Engineer: The target is an SseB protein N-terminal domain-containing protein from Kibdelosporangium, possibly just one domain of it: MVAAFRRATVYAERHDTAIPMRDYPAGQGLWLPVYSSLAEMARSLGRECAFFSLSGADLLDDLVPCLTRAHGRIIAVMLDPDSAHAMAFPPVRGIVPDDIAVSGGGR

The starting design is an 84-residue minibinder: MSPAEIARRVLEEDHGIAAEDILMAEEVEGHVAVAFLKEVLGRKHLLLRLMPIPPGSSDVEVIRREFKRYLARALRRLIERVER

Predicted complex (target, then binder):
Amino acid sequence: MVAAFRRATVYAERHDTAIPMRDYPAGQGLWLPVYSSLAEMARSLGRECAFFSLSGADLLDDLVPCLTRAHGRIIAVMLDPDSAHAMAFPPVRGIVPDDIAVSGGGR
Amino acid sequence: MSPAEIARRVLEEDHGIAAEDILMAEEVEGHVAVAFLKEVLGRKHLLLRLMPIPPGSSDVEVIRREFKRYLARALRRLIERVER
């Protein structure tokens, strides 16, 4: 699953220089929505927006670490959040670089 | 005239984007997705916008007006960011 995601192209919303993320209600972290296609993005958002694309690997290895350091918050990726195939990629060892990974069992 | 053709015309005629700088204009799920290059201060910048097609209207002028508004806002934000 992770390996297939890393090879895929995904789409994300951009607002000027910022990347919109959802605040988790308990204050534990942020969710970064990404989409497997523009159709999924259009269906989910239904509004005018700017977007960009990147590989899942660049997302997990570069963008998530950058945003984590910038926000000082735990960030999980949410793929296609408004679909029946929605999937989460938590920031744990084996998914993101070890220097930003959190303990999967110890939260 | 399809909403994607309307978007191309708005970019070319209303915003002066050369045809070769319009990389994509496609209808997707009640939207048009565009990818194009805009030159600001001697550098070309890629813009990617997803624009809803006005619901309940097939009137070319209504769609054109909305796309012109969306793209003008996007271009203004780009110019402001680059010239900061």

What does the site look like?

Analyst: The target offers a helix running through Leu38 to Arg43, a loop carrying Gly46 to Glu48, and a strand from Cys49 to Phe52, with Arg14 on another loop nearby. The binder's third strand pairs with that target strand, while neighbouring binder residues cover the helix. All structures and binding changes here are computer predictions, with no laboratory measurement behind them.

Engineer: The starting design is the incumbent, meaning the best so far. What does V28L+L50F+R77E do?

Analyst: It brings a large predicted loss, with no reliable bound structure. Binder Val28 rests on target Leu38 and Ala39, and binder Leu50 nestles among target Met41, Ala42, Cys49 and Phe51. Larger side chains may crowd both spots. Binder Arg77 only grazes the target, but the replacements can't be judged separately.

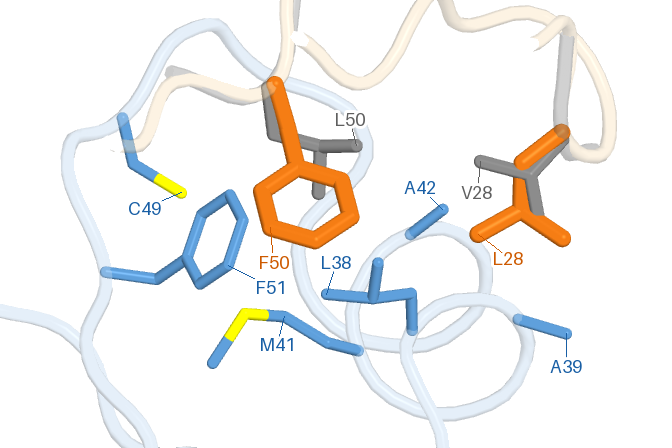
L50F and V28L on the earlier pose near target Leu38, Met41 and Phe51, with old side chains gray, new ones orange and target residues blue. Here and below, any dashes link polar atoms that lie close in one sampled model; only those that persist from model to model count as bonds in the text.

Engineer: What about R49E alone?

Analyst: Computed binding goes down sharply, and the placement becomes uncertain. Binder Arg49, on the pairing strand, forms a salt bridge with target Glu48 and touches Ala50. Glutamate would turn that attraction into repulsion, a plausible cause.

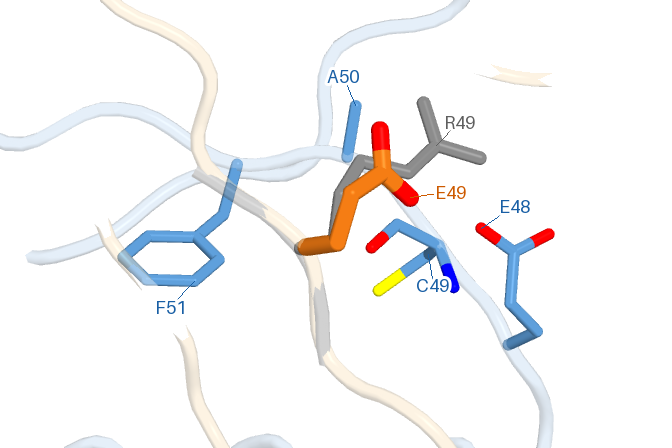
R49E on the earlier pose, beside target Glu48 and Ala50.

Engineer: How does H31Y+L48F+R81E fare?

Analyst: It comes out far behind in the prediction, without a dependable complex. Binder His31 lies against target Ala42 and Gly46, and binder Leu48 against target Phe51, so bigger rings may not fit. Binder Arg81 sits near the like-charged target Arg14, but any benefit from reversing its charge is hidden.

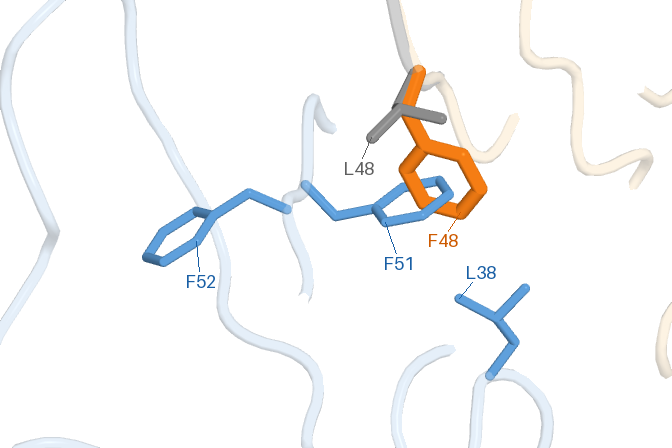
L48F on the earlier pose, near target Leu38, Phe51 and Phe52.

Engineer: And R81E by itself?

Analyst: That is predicted to weaken binding greatly, leaving no trustworthy arrangement. Glutamate on the binder's second helix should relieve the repulsion with target Arg14, so the contacts don't explain this result.

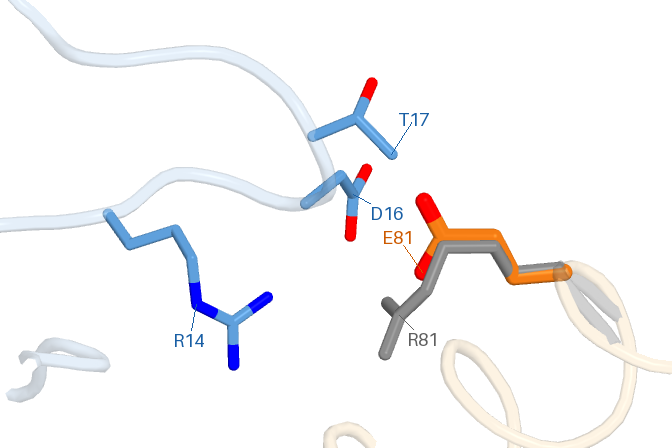
R81E on the earlier pose, near target Arg14, Asp16 and Thr17.

Engineer: What happens with L50Q?

Analyst: The predicted loss is large, and the binder finds no clear position. Binder Leu50 makes backbone hydrogen bonds with target Cys49 while its side chain fills a nonpolar patch. Glutamine could keep the backbone bonding, but its amide probably suits target Met41 and Phe51 poorly.

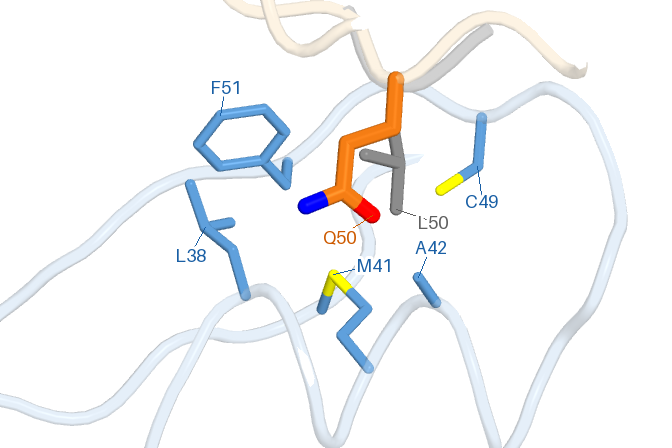
L50Q on the earlier pose, among target Met41, Ala42, Cys49 and Phe51.

Engineer: Take A33F+L48M+R49Y.

Analyst: Computed binding falls steeply, with no credible docking. The trial adds a ring where binder Ala33 skims target Leu38, alters the side chain against target Phe51, and removes binder Arg49's salt bridge to target Glu48. Any of these could contribute.

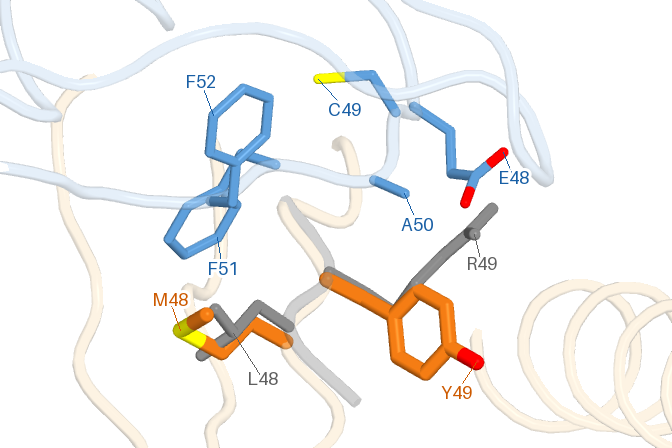
L48M and R49Y on the earlier pose, along target Glu48 to Phe52.

Engineer: What does R49M+L50I+Y70Q give?

Analyst: It gives a large predicted loss and an unresolved binding mode. Binder Arg49 and Tyr70 both meet target Glu48, and methionine cannot replace the salt bridge. Isoleucine at binder position 50 stays nonpolar but branches closer to the backbone, which may change its fit.

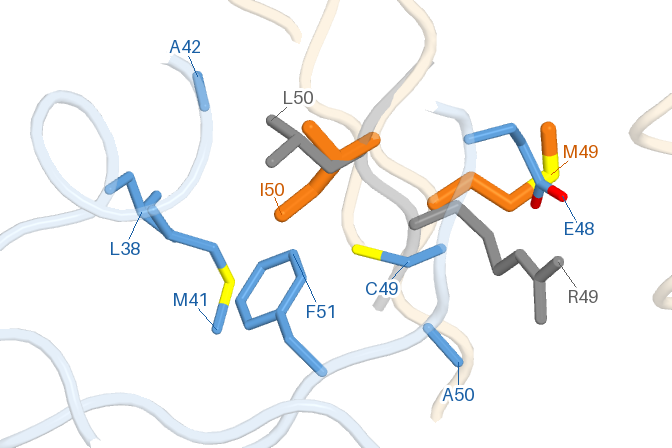
L50I and R49M on the earlier pose, near target Met41, Glu48 and Phe51.

Engineer: And E29Q+M51V+R81A?

Analyst: This falls far behind in the prediction, and its placement is unreliable. Binder Glu29, in a loop, touches target Ala39 and forms a salt bridge with Arg43, which neutral glutamine would forfeit. That may matter, though binder Met51, which brushes target Glu48, and binder Arg81 change too.

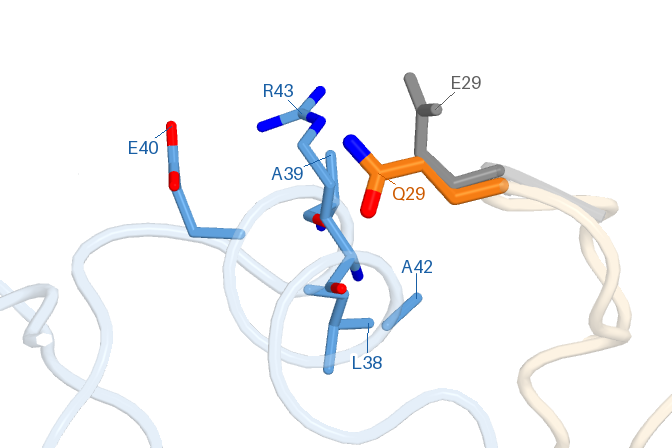
E29Q on the earlier pose, near target Ala39 and Arg43.

Engineer: What does A33F do alone?

Analyst: It is predicted to weaken binding severely, with no convincing complex. Binder Ala33, on the second strand, is only just within reach of target Leu38, and there may be no room for phenylalanine. This replacement could suffice to explain the loss with A33F+L48M+R49Y.

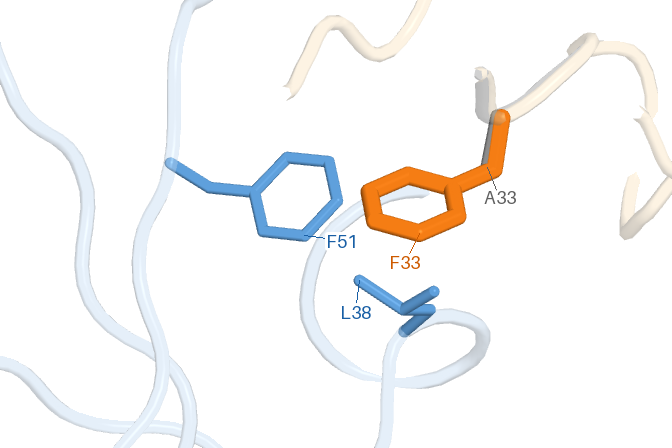
A33F on the earlier pose, near target Leu38 and Phe51.

Engineer: How about V28W+E29V+R81H?

Analyst: Computed binding drops a long way, and no firm pose emerges. Tryptophan puts considerable bulk where binder Val28 meets target Leu38 and Ala39, while valine at binder position 29 cannot pair with target Arg43. Histidine's share, near target Arg14, is unknown.

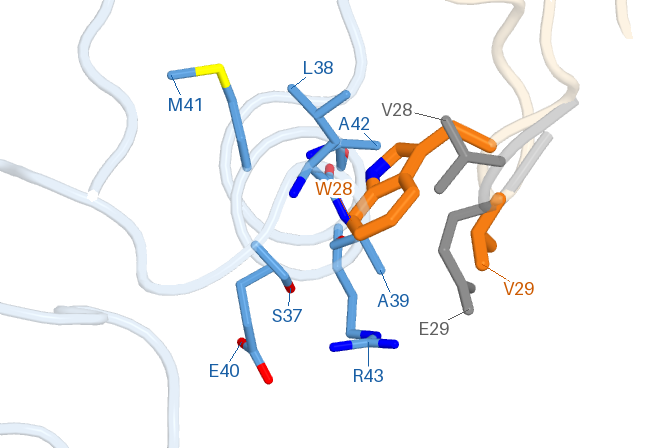
V28W and E29V on the earlier pose, by target Leu38, Ala39 and Arg43.

Engineer: What comes of V28L+R49N+R81Q?

Analyst: A large predicted loss, without a well-defined interface. The binder gives up its repulsion with target Arg14, but also Arg49's salt bridge to target Glu48, and it lengthens the side chain against target Leu38. Their separate effects can't be read.

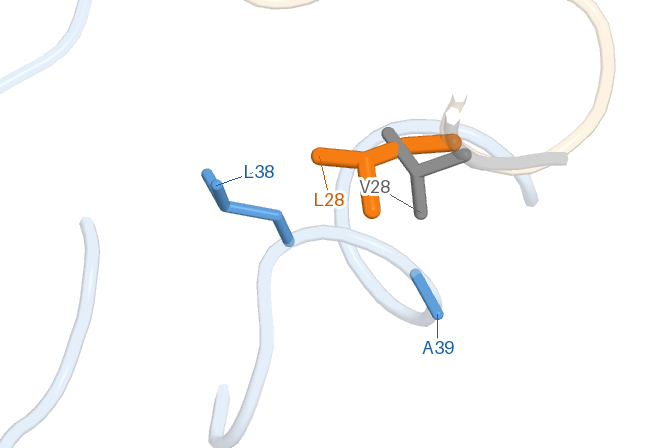
V28L on the earlier pose, beside target Leu38 and Ala39.

Engineer: And L11A+V28S+A72E?

Analyst: It comes out far behind in the prediction, with the docking in doubt. Serine would offer target Leu38 and Ala39 less nonpolar surface than binder Val28 does. Binder Leu11 and Ala72 lie in helices and make no lasting target contact, so they might act through the binder's fold.

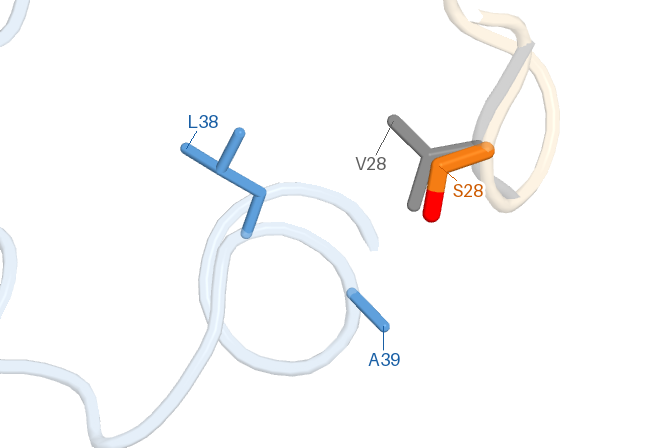
V28S on the earlier pose, beside target Leu38 and Ala39.

Engineer: What about M24V+E29W+L50W?

Analyst: Computed binding goes down heavily, leaving no dependable model of the pair. Tryptophan may overfill binder Leu50's space by target Met41 and Phe51, and replacing binder Glu29 removes the salt bridge to target Arg43. Binder Met24, lightly touching target Leu38 and Phe51, is shortened too.

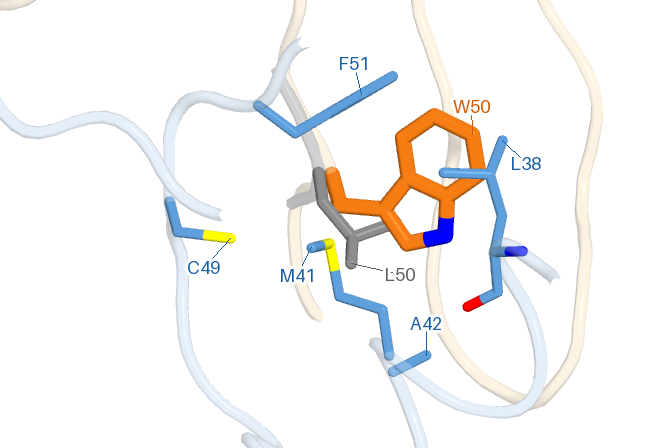
L50W on the earlier pose, among target Met41, Ala42, Cys49 and Phe51.

Engineer: How does L48N+Y70R+R81E fare?

Analyst: It brings a predicted gain and becomes the incumbent. Binder Asn48 keeps leucine's packing and backbone pairing with target Phe51, and adds a side-chain hydrogen bond to that residue's backbone. Binder Arg70 lies against target Glu48 as tyrosine did, now with a salt bridge. Binder Glu81 ends the repulsion with target Arg14 but has no steady partner.

Elsewhere, binder Met24 settles onto target Leu38, binder His31 bonds to target Arg47's backbone, and binder Arg49 packs against target Glu48. Since R81E alone is a predicted loss, the other replacements probably matter, but neither is isolated.

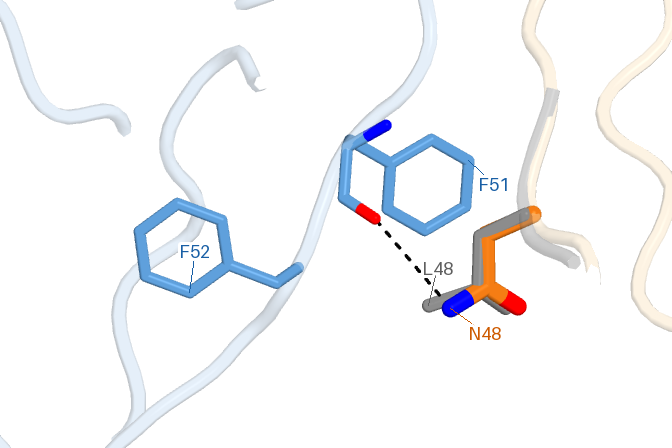
L48N beside target Phe51 and Phe52.

Engineer: On that incumbent, what does E29D+N48D+L50I do?

Analyst: It is predicted to weaken binding greatly, with no secure placement. Aspartate at binder position 29 may fall short of target Arg43. At position 48 it lacks the amide hydrogen that asparagine can donate to target Phe51's backbone. Binder Leu50 changes shape as well, so the cause is unsettled.

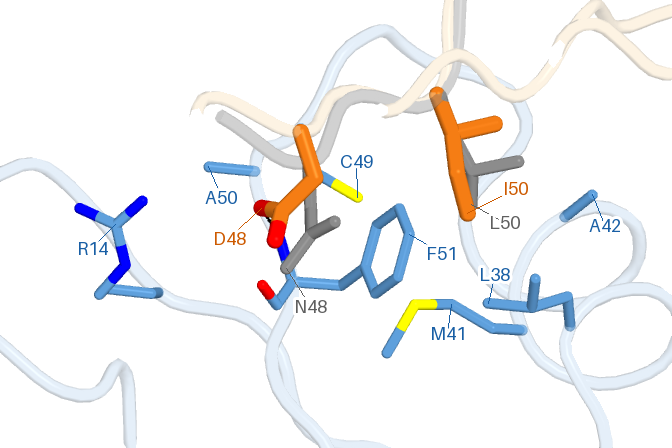
L50I and N48D near target Met41, Cys49 and Phe51.

Engineer: And R49Y alone?

Analyst: Computed binding goes up, and this becomes the incumbent. Binder Tyr49 trades arginine's salt bridge with target Glu48 for a hydrogen bond, and its ring lies along target Glu48, Cys49 and Ala50. With binder Arg70 and Arg73 supplying positive charge, broader packing may be worth more here. The earlier trial containing R49Y lacked Arg70 and carried A33F.

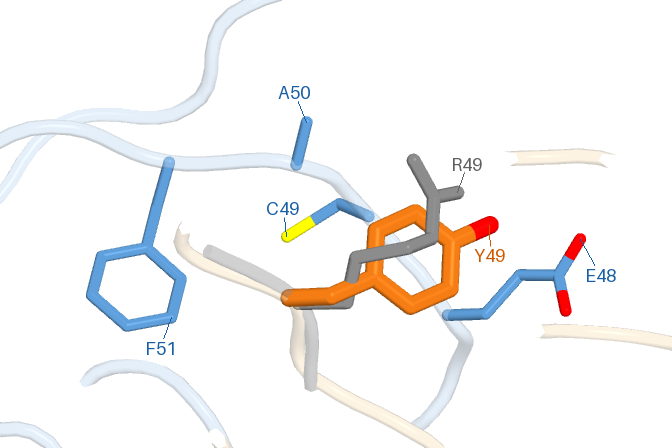
R49Y along target Glu48, Cys49, Ala50 and Phe51.

Engineer: What follows from V28L+Y49I+L50R?

Analyst: The predicted loss is large, and the bound arrangement becomes uncertain. Isoleucine gives up binder Tyr49's ring and its hydrogen bond to target Glu48. Arginine brings charge to the nonpolar patch by target Met41, and leucine adds bulk by target Leu38. Each could cost something.

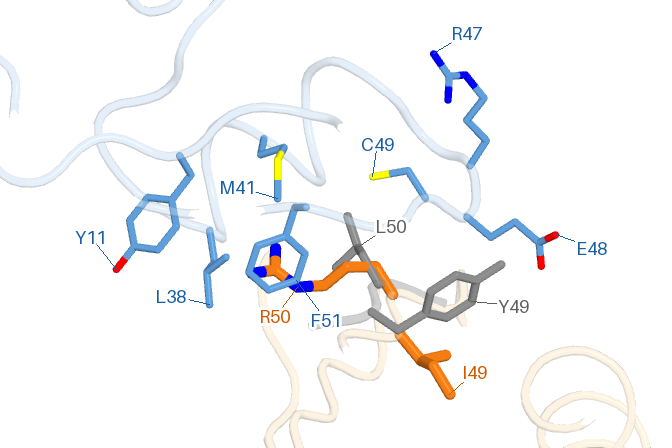
L50R and Y49I on the earlier pose, near target Met41, Glu48 and Phe51.

Engineer: What about E29H+V34F+L50K?

Analyst: It lands far behind in the prediction, though a bound pose remains. Binder His29 touches target Ala42 and Arg43 but loses the salt bridge. Binder Phe34, like valine, scarcely reaches target Phe51. Binder Lys50 keeps leucine's contacts and adds hydrogen bonds to the backbone of target Leu45 and Arg47.

Binder His31 also gains bonds to the target backbone, while binder Asn48 loses its side-chain bond to target Phe51 and binder Pro52 leaves target Arg47. The new bonds apparently don't repay those losses, or the possible cost of burying lysine.

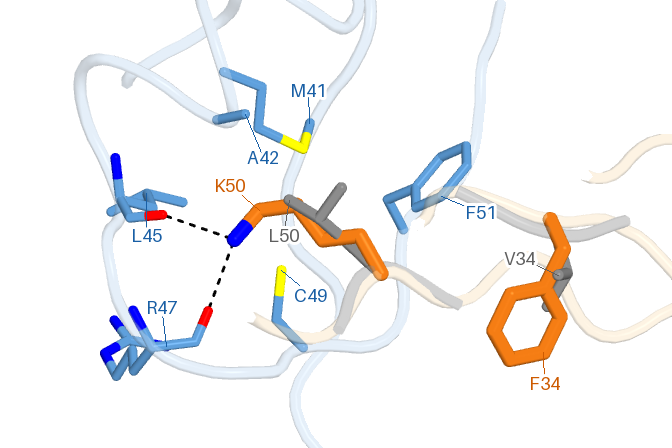
L50K and V34F near target Met41, Leu45, Arg47 and Phe51.

Engineer: And V28A+P52A+E81Q?

Analyst: Computed binding goes down substantially. Binder Ala28 still touches target Leu38 and picks up Ala39, and binder Ala33 now meets target Leu38. However, binder Ala52 loses proline's packing against target Arg47 and Glu48. Binder Glu81, which in this incumbent forms a salt bridge with target Arg14 and touches Thr17, becomes a glutamine hydrogen-bonded to target Asp16. The lost packing and charge pair are plausible causes.

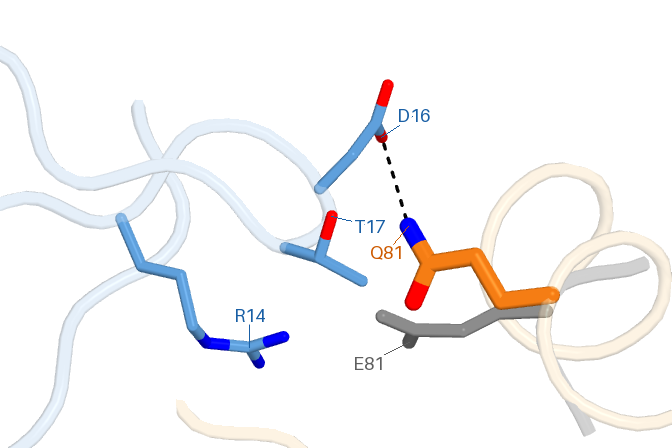
E81Q near target Arg14, Asp16 and Thr17.

Engineer: Which design is best overall?

Analyst: The one carrying L48N+R49Y+Y70R+R81E, with a confidently modelled interface and a large predicted gain over the start: MSPAEIARRVLEEDHGIAAEDILMAEEVEGHVAVAFLKEVLGRKHLLNYLMPIPPGSSDVEVIRREFKRRLARALRRLIEEVER

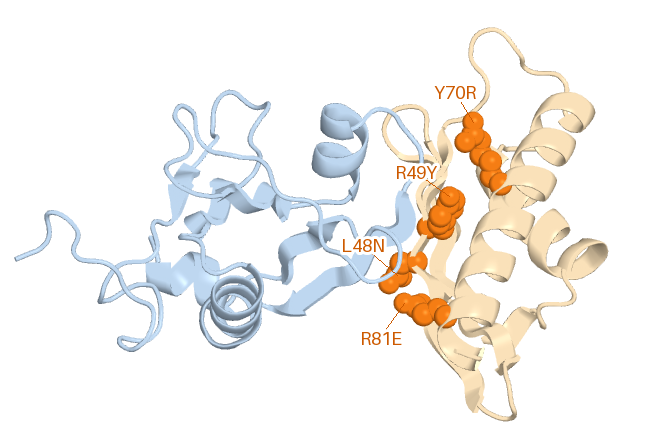
The whole final complex, with the target pale blue, the binder pale orange and side chains that differ from the start as orange spheres.

Engineer: What does this target want from a binder?

Analyst: The predictions favor a strand paired with target Cys49 and Phe51. On the binder, that means asparagine at 48 to reach the target backbone, tyrosine at 49 to cover it, leucine at 50 for the nonpolar patch and proline at 52 against the loop. Binder Arg70 and Arg73 complement target Glu48, and binder Glu29 pairs with target Arg43. Binder Glu81 pairs with target Arg14, but is favored only alongside other replacements. Binder Met24, Val28 and His31 cover the target helix and the adjoining loop.

Single replacements argue against glutamate at binder position 49, glutamine at 50 and phenylalanine at 33. More tentatively, since the evidence comes from combinations, the predictions disfavor extra bulk at 28 or 50, charge at 50, and giving up Glu29 or Pro52.